Side-chain replacements in a nanobody against delta-aminolevulinic acid dehydratase

The surface of delta-aminolevulinic acid dehydratase covered by this nanobody ran from a largely nonpolar patch on the strands, across loops bearing a lysine and a tyrosine, to the side of a helix. All structures were computed, and every gain or loss in binding was a prediction that no measurement confirmed.

Target sequence: MAQANYKEALLEAQLDEDEGADILMVKPAMPYLDIIKGLKDQSNLPIAAYHVSGEYAMLKAAAMNGWLDEKAVVLEALMSIRRAGASVILTYYAKQAAKWLQE

Starting nanobody: QVQLVQSGGGLVQAGGSLRLSCAASVRSSSVDLMGWYRQAPGKQRELVADILSSGSAFYADSGKGRFTISRDNAKNTVYLQMNRLKPEDTAVYYCHAILERRWLIEAWGQGTQVTVSS

Predicted structure:
Amino acid sequence: MAQANYKEALLEAQLDEDEGADILMVKPAMPYLDIIKGLKDQSNLPIAAYHVSGEYAMLKAAAMNGWLDEKAVVLEALMSIRRAGASVILTYYAKQAAKWLQE
Amino acid sequence: QVQLVQSGGGLVQAGGSLRLSCAASVRSSSVDLMGWYRQAPGKQRELVADILSSGSAFYADSGKGRFTISRDNAKNTVYLQMNRLKPEDTAVYYCHAILERRWLIEAWGQGTQVTVSS
């Protein structure tokens, strides 16, 4: 999908909704928080955001090098996606995040 | 549905080595994340290592420097080479996979006992 054009993304989502989609998907998540927000403002459908394997790898690598606190940056990323308007987040951190949120 | 079939494991003396294998029963060539968890008696299941289809591998501190994770994408199989094993590595080891269909699908292997005797 072409990722550079905000208006094109919103049009594509509207066409999907007109064709009977029951959920809208944004992939990857962090580079497109503005798209998630735009879709949330435009549509009543739930928005799913996919925190993809490359985004997982970036956070893991930074944490493994000791540059960032893994728990802090992962929860910050997930909160940013939810605050932008996603009601569903697909993430390879799901199990670990669930544990962190219970602490 | 995805089935993960594990092999390997068993009893080994401290300082020894074991290799665990886990094959995913899928037709897809893109199992996104594969990895290994372990659970010792009375403890929570913990990550040991995982590896992306790109080959990027990530290790928990407990096995770092001693364990090596690898995968064969053509066979949808993940391996864990465990060297210089210690009694504290004794646990049930579980294969784990996450793959994308329409959504993310999580699967677990049956578990295999690894026992390291002193």
């Amino acid at each position: 999908m072409a990722q550079a054009n905000y208006k094109e993304a919103l049009l594509e989502a509207q066409l999907d909704e007109d064709e009977g989609a029951d959920i809208l998907m944004v992939k990857p998540a962090m580079p497109y928080l503005d798209i998630i927000k735009g879709l949330k403002d435009q549509s009543n459908l739930p928005i799913a955001a996919y925190h993809v394997s490359g985004e997982y790898a970036m956070l893991k690598a930074a944490a493994m090098n000791g540059w960032l606190d893994e728990k802090a940056v992962v929860l910050e990323a997930l909160m940013s996606i939810r605050r932008a308007g996603a009601s569903v987040i697909l993430t390879y951190y799901a199990k670990q995040a669930a544990k962190w949120l219970q602490e | 549905q995805v089935q993960l079939v594990q092999s390997g494991g068993g009893l080994v003396q401290a300082g020894g080595s074991l290799r665990l294998s886990c094959a995913a029963s899928v037709r897809s060539s893109s199992v996104d994340l594969m990895g290994w968890y372990r659970q010792a008696p009375g403890k929570q299941r913990e990550l040991v290592a995982d590896i992306l289809s790109s080959g990027s591998a990530f290790y928990a501190d407990s096995g770092k420097g001693r364990f090596t994770i690898s995968r064969d994408n053509a066979k949808n199989t993940v391996y864990l080479q465990m060297n210089r094993l210690k009694p504290e590595d004794t646990a049930v080891y579980y294969c784990h996979a996450i793959l994308e269909r329409r959504w993310l699908i999580e699967a677990w292997g049956q578990g295999t006992q690894v026992t390291v005797s002193s």

Residues were numbered sequentially along each chain, not by an antibody scheme. In the starting model, the binder's CDR3 laid W103 on target I23, M25, A48 and L90, and L104 on target Y50, L90, T91 and Y92. Binder E100, R102 and E106 formed salt bridges with target K27, D22 and K95, respectively. CDR1 met the target's Y56 and Y92, while CDR2 covered the helix from Y56 to M64. A script chose the replacements, all in the binder, and each mutant was built on and compared with the template, the best design up to that point.

The F58S mutant, in CDR2, ranked far lower than the template. The phenylalanine had rested on target Y56, A57, K60 and M64, and with serine no reliable binding arrangement emerged. A small hydroxyl side chain probably could not cover the nonpolar surface offered by that stretch of helix.

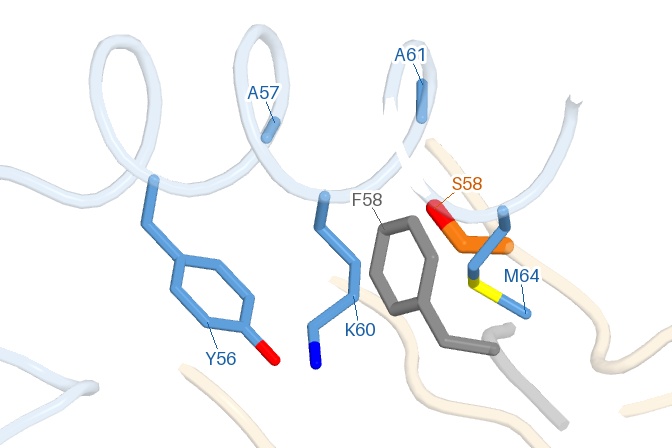
F58S beside target Y56, A57, K60 and M64, with the old side chain in gray, the new one in orange and target residues in blue. Throughout, dashed lines are the polar contacts of just the one model drawn; the text goes by what most predictions agree on, which may be fewer bonds.

With R102H and L104T together in CDR3, the modelled interface deteriorated sharply. Binder R102 had paired with target D22, and L104 had lain against target Y50, L90, T91 and Y92. Histidine is shorter than arginine and mostly neutral, while threonine offers less nonpolar surface than leucine. Either could explain why the mutant could not be placed with confidence.

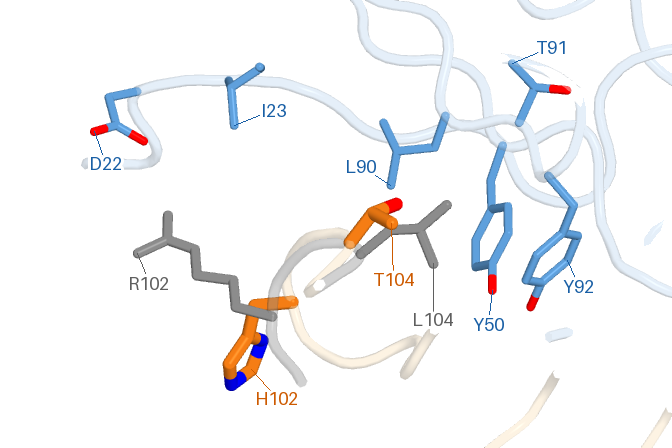
R102H and L104T overlaid on the template's pose, near target D22, Y50, L90 and Y92.

F58A also ranked far lower. The ring's contacts with target Y56, A57, K60 and M64 gave way to an uncertain placement of the binder. Because alanine is nonpolar and fared much as serine had, the missing ring seemed a better explanation than serine's polarity.

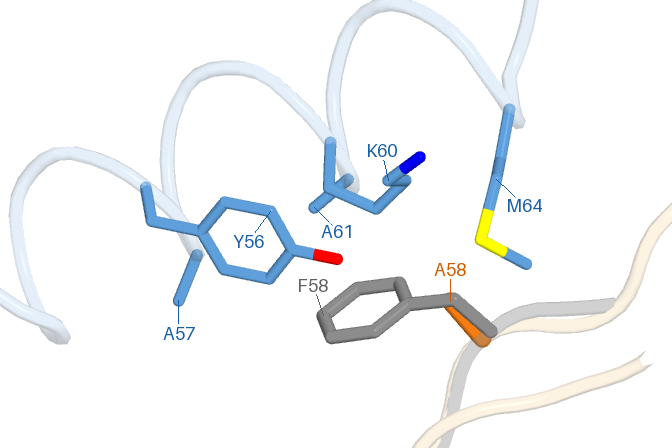
F58A beside target Y56, A57, K60 and M64.

V31D, in CDR1, improved the modelled interface. Valine had made no persistent contact, whereas aspartate formed a salt bridge with target K27, hydrogen-bonded to and sat against target S53, and bonded through its backbone to target Y92. A short, polar side chain apparently suited the space between the lysine and the serine. The gain came even though binder D32 lost its hydrogen bond to Y92, and binder E100 lost both its bridge to K27 and its hydrogen bond to Y50. This mutant became the template.

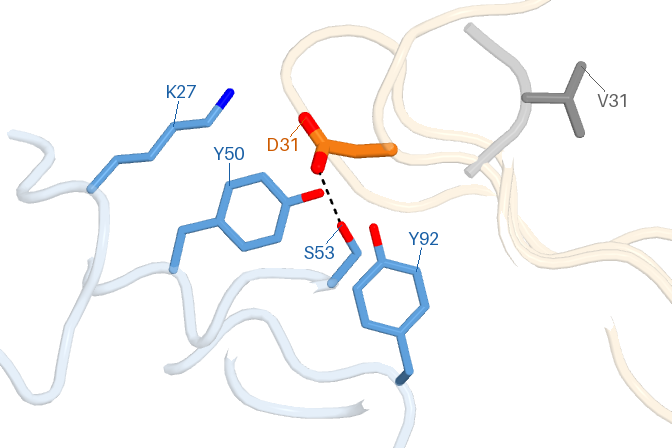
V31D near target K27, Y50, S53 and Y92, with the old binder overlaid on the new pose.

Replacement D31Y produced a mutant that ranked far below the new template. The aspartate's links to target K27, S53 and Y92 were replaced by no dependable arrangement at all. The tyrosine ring was probably too bulky for a site that had accommodated a compact carboxylate.

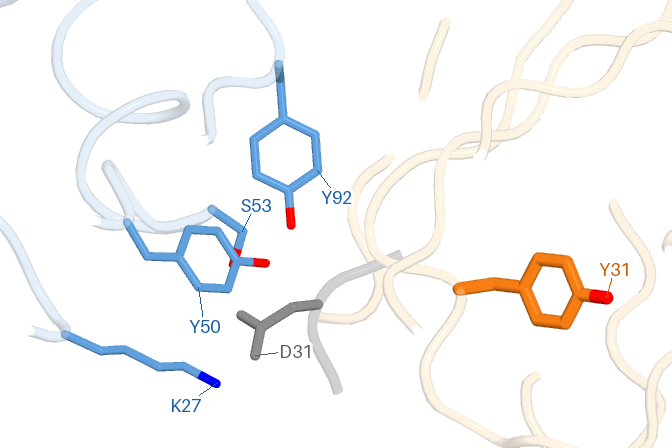
D31Y overlaid on the template's pose, near target K27, Y50, S53 and Y92.

D31N left the ranking about level. Asparagine kept the hydrogen bond to target S53 and the backbone bond to target Y92, but lost the close packing on S53 and the salt bridge to K27, which binder E100 took up again. This suggested that size and hydrogen bonding mattered more at position 31 than charge, at least with another acid available for the lysine. The template kept D31.

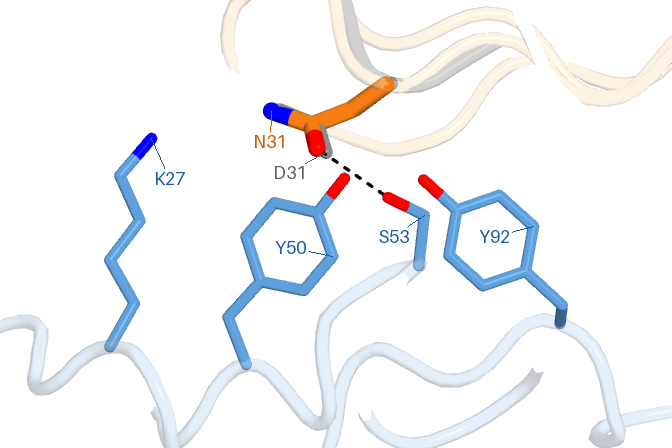
D31N beside target K27, Y50, S53 and Y92.

The mutant combining L33K in CDR1 with I98E in CDR3 ranked higher. Lysine lay against target Y56 and Y92 as leucine had, and glutamate took isoleucine's place against Y92. Both have methylene groups that can rest on an aromatic ring while the charged tip stays solvated. Nearby, binder S30 gained a backbone hydrogen bond to target S53, and D31 added contact with target V52 and a bond to the S53 backbone, although binder E106 stopped packing against target K95. CDR1 may have settled more snugly, but neither replacement could be credited alone. Both were carried forward.

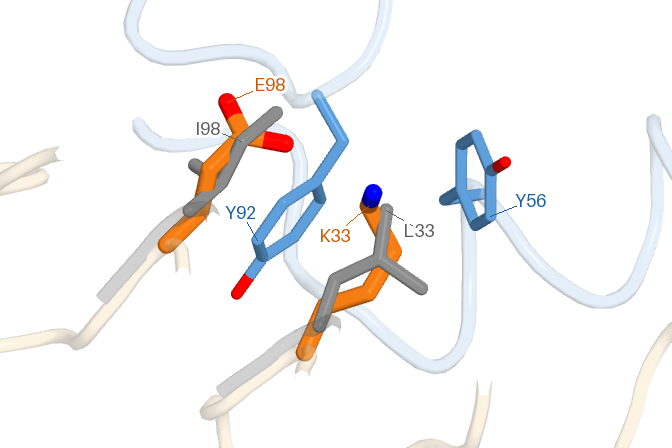
L33K and I98E beside target Y56 and Y92.

When D31W and D32W were made together, the modelled interface deteriorated severely. Binder D31 had engaged target K27, V52, S53 and Y92, while its CDR1 neighbour D32 only grazed Y92. The mutant found no convincing position on the target. Crowding at 31 would fit the tyrosine result, though the second tryptophan may have contributed.

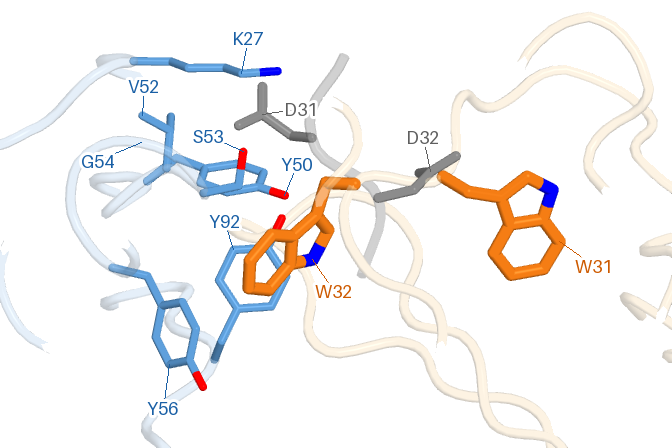
D31W and D32W overlaid on the template's pose, near target K27, V52, S53 and Y92.

F58K with L104E ranked much lower. In this template binder F58 covered target A57, K60 and M64, and L104 still lay on target Y50, L90, T91 and Y92; the mutant gave no trustworthy complex. Both replacements put charge onto largely nonpolar contacts, and the new lysine might also have been repelled by target K60. Their separate costs were unknown.

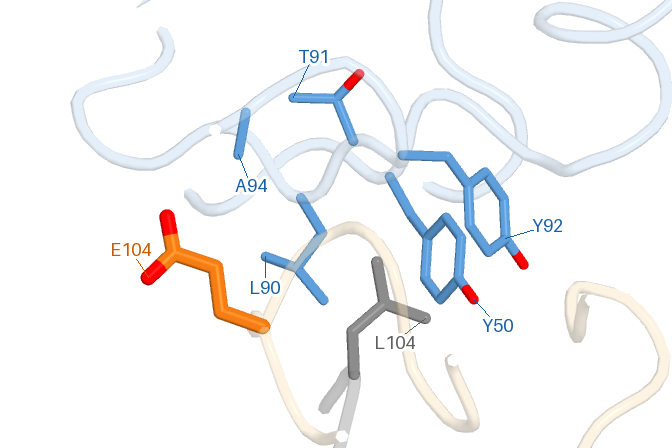
L104E overlaid on the template's pose, near target Y50, L90, T91 and Y92.

The CDR1 pair D31E and K33R caused a large deterioration of the modelled interface. Both charges were preserved, yet no secure placement succeeded the contacts of binder D31 around target K27 and S53, or of K33 on target Y56 and Y92. Glutamate is longer than aspartate and arginine has a broader tip than lysine, so shape, at one position or both, was a plausible cause.

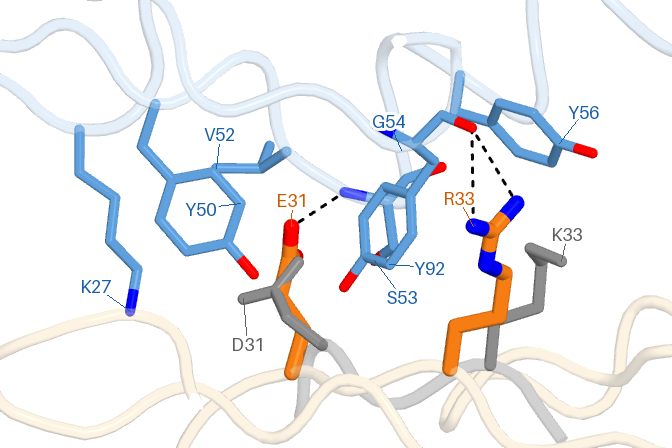
D31E and K33R beside target K27, S53, Y56 and Y92.

A mutant carrying D32L in CDR1 and Y59F in CDR2 ranked far lower. Binder D32 had only brushed target Y92, and Y59 had scarcely reached target M64, so the contacts did not explain why the binding arrangement became uncertain. The lost polar groups may have helped to shape the binder's own loops.

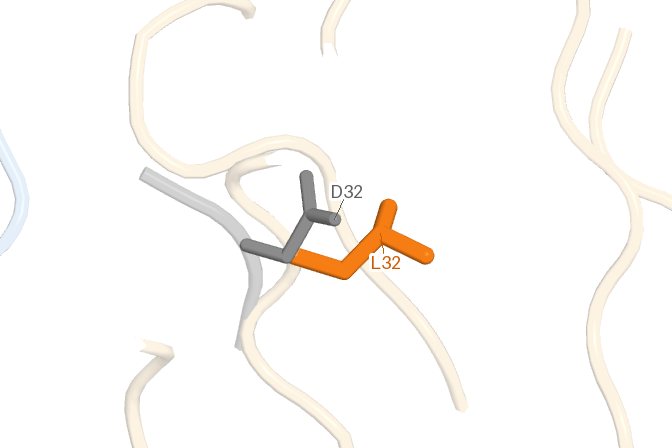
D32L overlaid on the template's pose, with no target residue close enough to be drawn.

D31E together with L104P ranked lower. Glutamate still hydrogen-bonded to target S53 and Y92 and touched V52, but it lay against K27 without forming the salt bridge. Proline kept the leucine's contacts with target Y50 and L90 and lost those with T91 and Y92. Elsewhere, binder W103 reached target V88, while S30 lost its backbone bond to S53 and E100 came off Y50. Thinner coverage of the target's tyrosines may have contributed to the drop. Since E31 could be accommodated here, it seemed unlikely to account by itself for the larger drop seen alongside K33R.

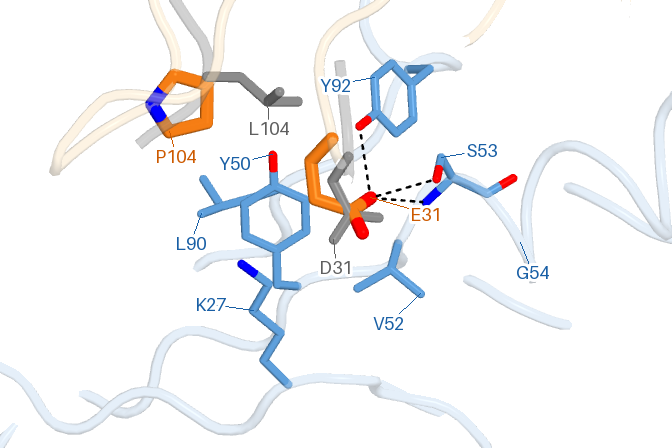
D31E and L104P beside target K27, Y50, S53, L90 and Y92.

The modelled interface deteriorated greatly with E100Y in CDR3. In this template the glutamate bridged to target K27 and rested against target Y50, and the tyrosine mutant could not be reliably positioned. An earlier template had ranked well without that bridge, so the bulk of the ring may have mattered as well as the lost charge.

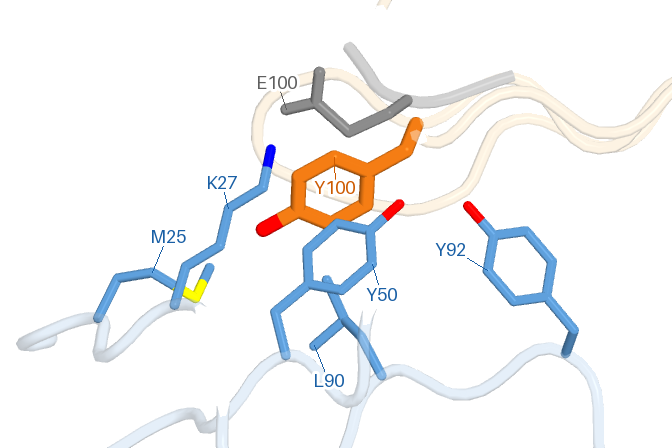
E100Y overlaid on the template's pose, near target M25, K27, Y50 and Y92.

F58V ranked far beneath the template. Phenylalanine had spanned target A57, K60 and M64, whereas valine yielded no credible complex. Nonpolar character was evidently not enough, and the short, branched side chain probably lacked the reach of the ring.

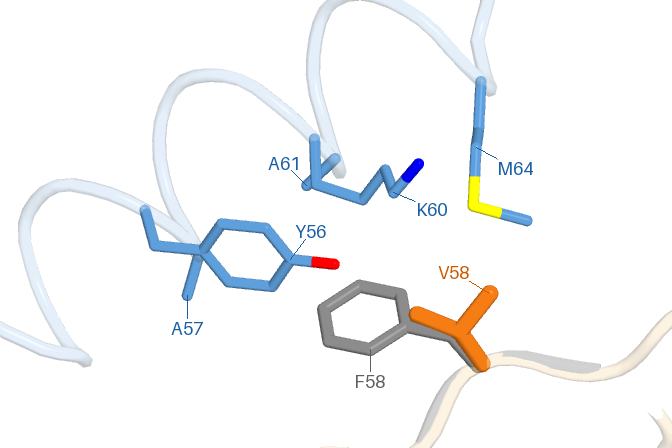
F58V overlaid on the template's pose, near target A57, K60 and M64.

With S54G, in the binder's CDR2, the ranking was lower. Neither serine nor glycine held a lasting contact with the target, so the contacts offered no explanation. Glycine may have made the loop more flexible.

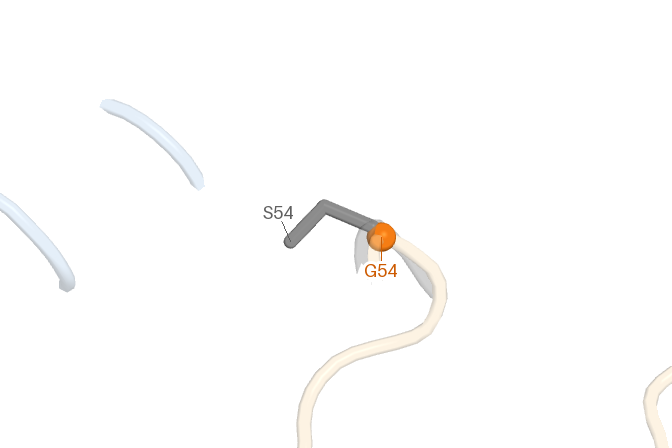
S54G in the binder, with no target residue close enough to be drawn.

Combining S30P in CDR1 with F58V made the modelled interface deteriorate steeply. Binder S30 had formed a backbone hydrogen bond with target S53, and F58 had covered target A57, K60 and M64; the mutant's placement was uncertain. Proline restricts the backbone and has no amide hydrogen, but F58V alone had already caused a large drop, so little could be inferred about position 30.

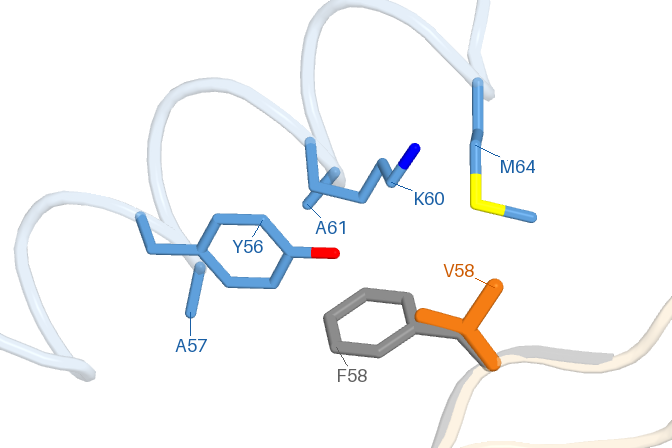
F58V from the double mutant overlaid on the template's pose, near target A57, K60 and M64.

The F58W mutant ranked far lower. Tryptophan preserved aromatic character, yet it produced no dependable counterpart to the phenylalanine's contacts with target A57, K60 and M64. With both smaller and larger side chains disfavored, the site appeared to select for the particular size and shape of a phenyl ring.

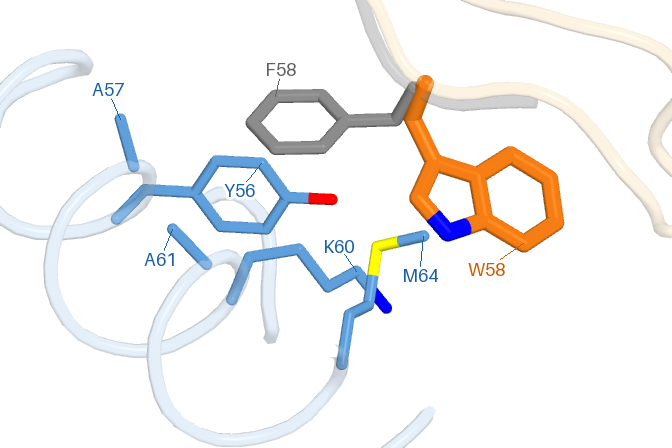
F58W overlaid on the template's pose, near target A57, K60 and M64.

After I105Q, in CDR3, the modelled interface improved. Neither side chain touched the target consistently, so the effect was presumably indirect. Binder D31 gained packing and a backbone hydrogen bond with target Y50, and E106 again lay against target K95. Binder S30 lost its backbone bond to target S53, and L52 lost contact with target A57. A polar residue between L104 and E106 may have let CDR3 sit slightly differently. The replacement was kept.

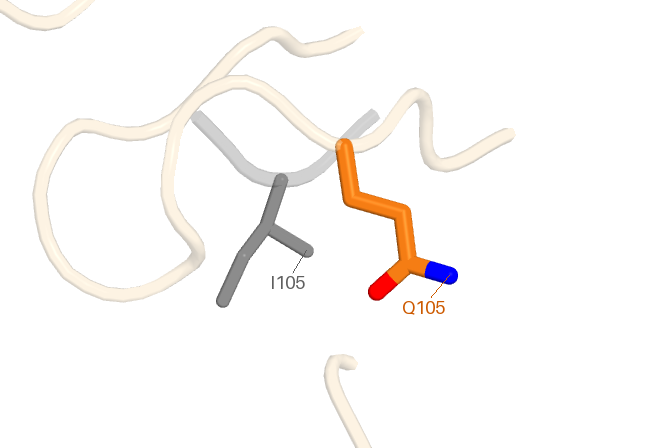
I105Q in the binder, with no target residue close enough to be drawn.

The best design overall carried V31D, L33K, I98E and I105Q. It ranked far higher than the starting nanobody, and its interface was predicted with confidence.

Final nanobody: QVQLVQSGGGLVQAGGSLRLSCAASVRSSSDDKMGWYRQAPGKQRELVADILSSGSAFYADSGKGRFTISRDNAKNTVYLQMNRLKPEDTAVYYCHAELERRWLQEAWGQGTQVTVSS

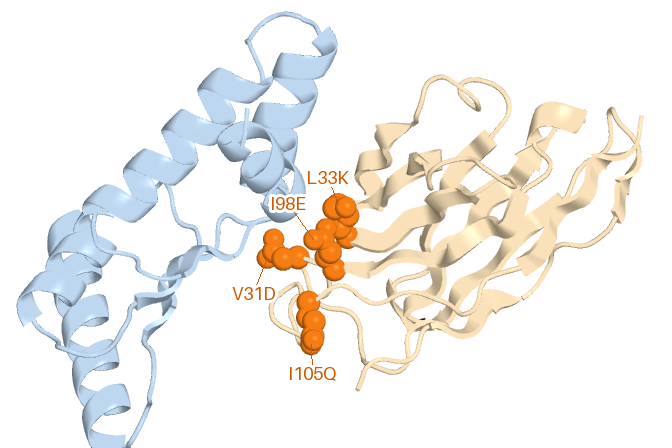
The whole final complex, with the target in pale blue, the binder in pale orange and side chains that differ from the start as orange spheres.

Taken together, the predictions favored a binder that covered the target's nonpolar patches and met its polar groups with closely fitting side chains. The helix at target A57, K60 and M64 called for phenylalanine at binder position 58, where serine, alanine, valine and tryptophan each ranked far lower. The patch formed by target I23, M25, A48, Y50 and L90 was covered by binder W103 and L104, although W103 was never varied and L104 was replaced only in pairs. Around target K27 and S53, a short hydrogen-bonding residue was favored at position 31, with aspartate and asparagine about equal, together with glutamate at 100. Binder K33 and E98 were favored as a pair against target Y92, with K33 and L52 also covering target Y56, while E106 answered target K95. Away from direct contact, glutamine was preferred to isoleucine at 105 and serine to glycine at 54. The predictions argued against bulky rings at 31 or 100, against any tested departure from F58 and, less certainly, against shortening or charging the side chain at 104.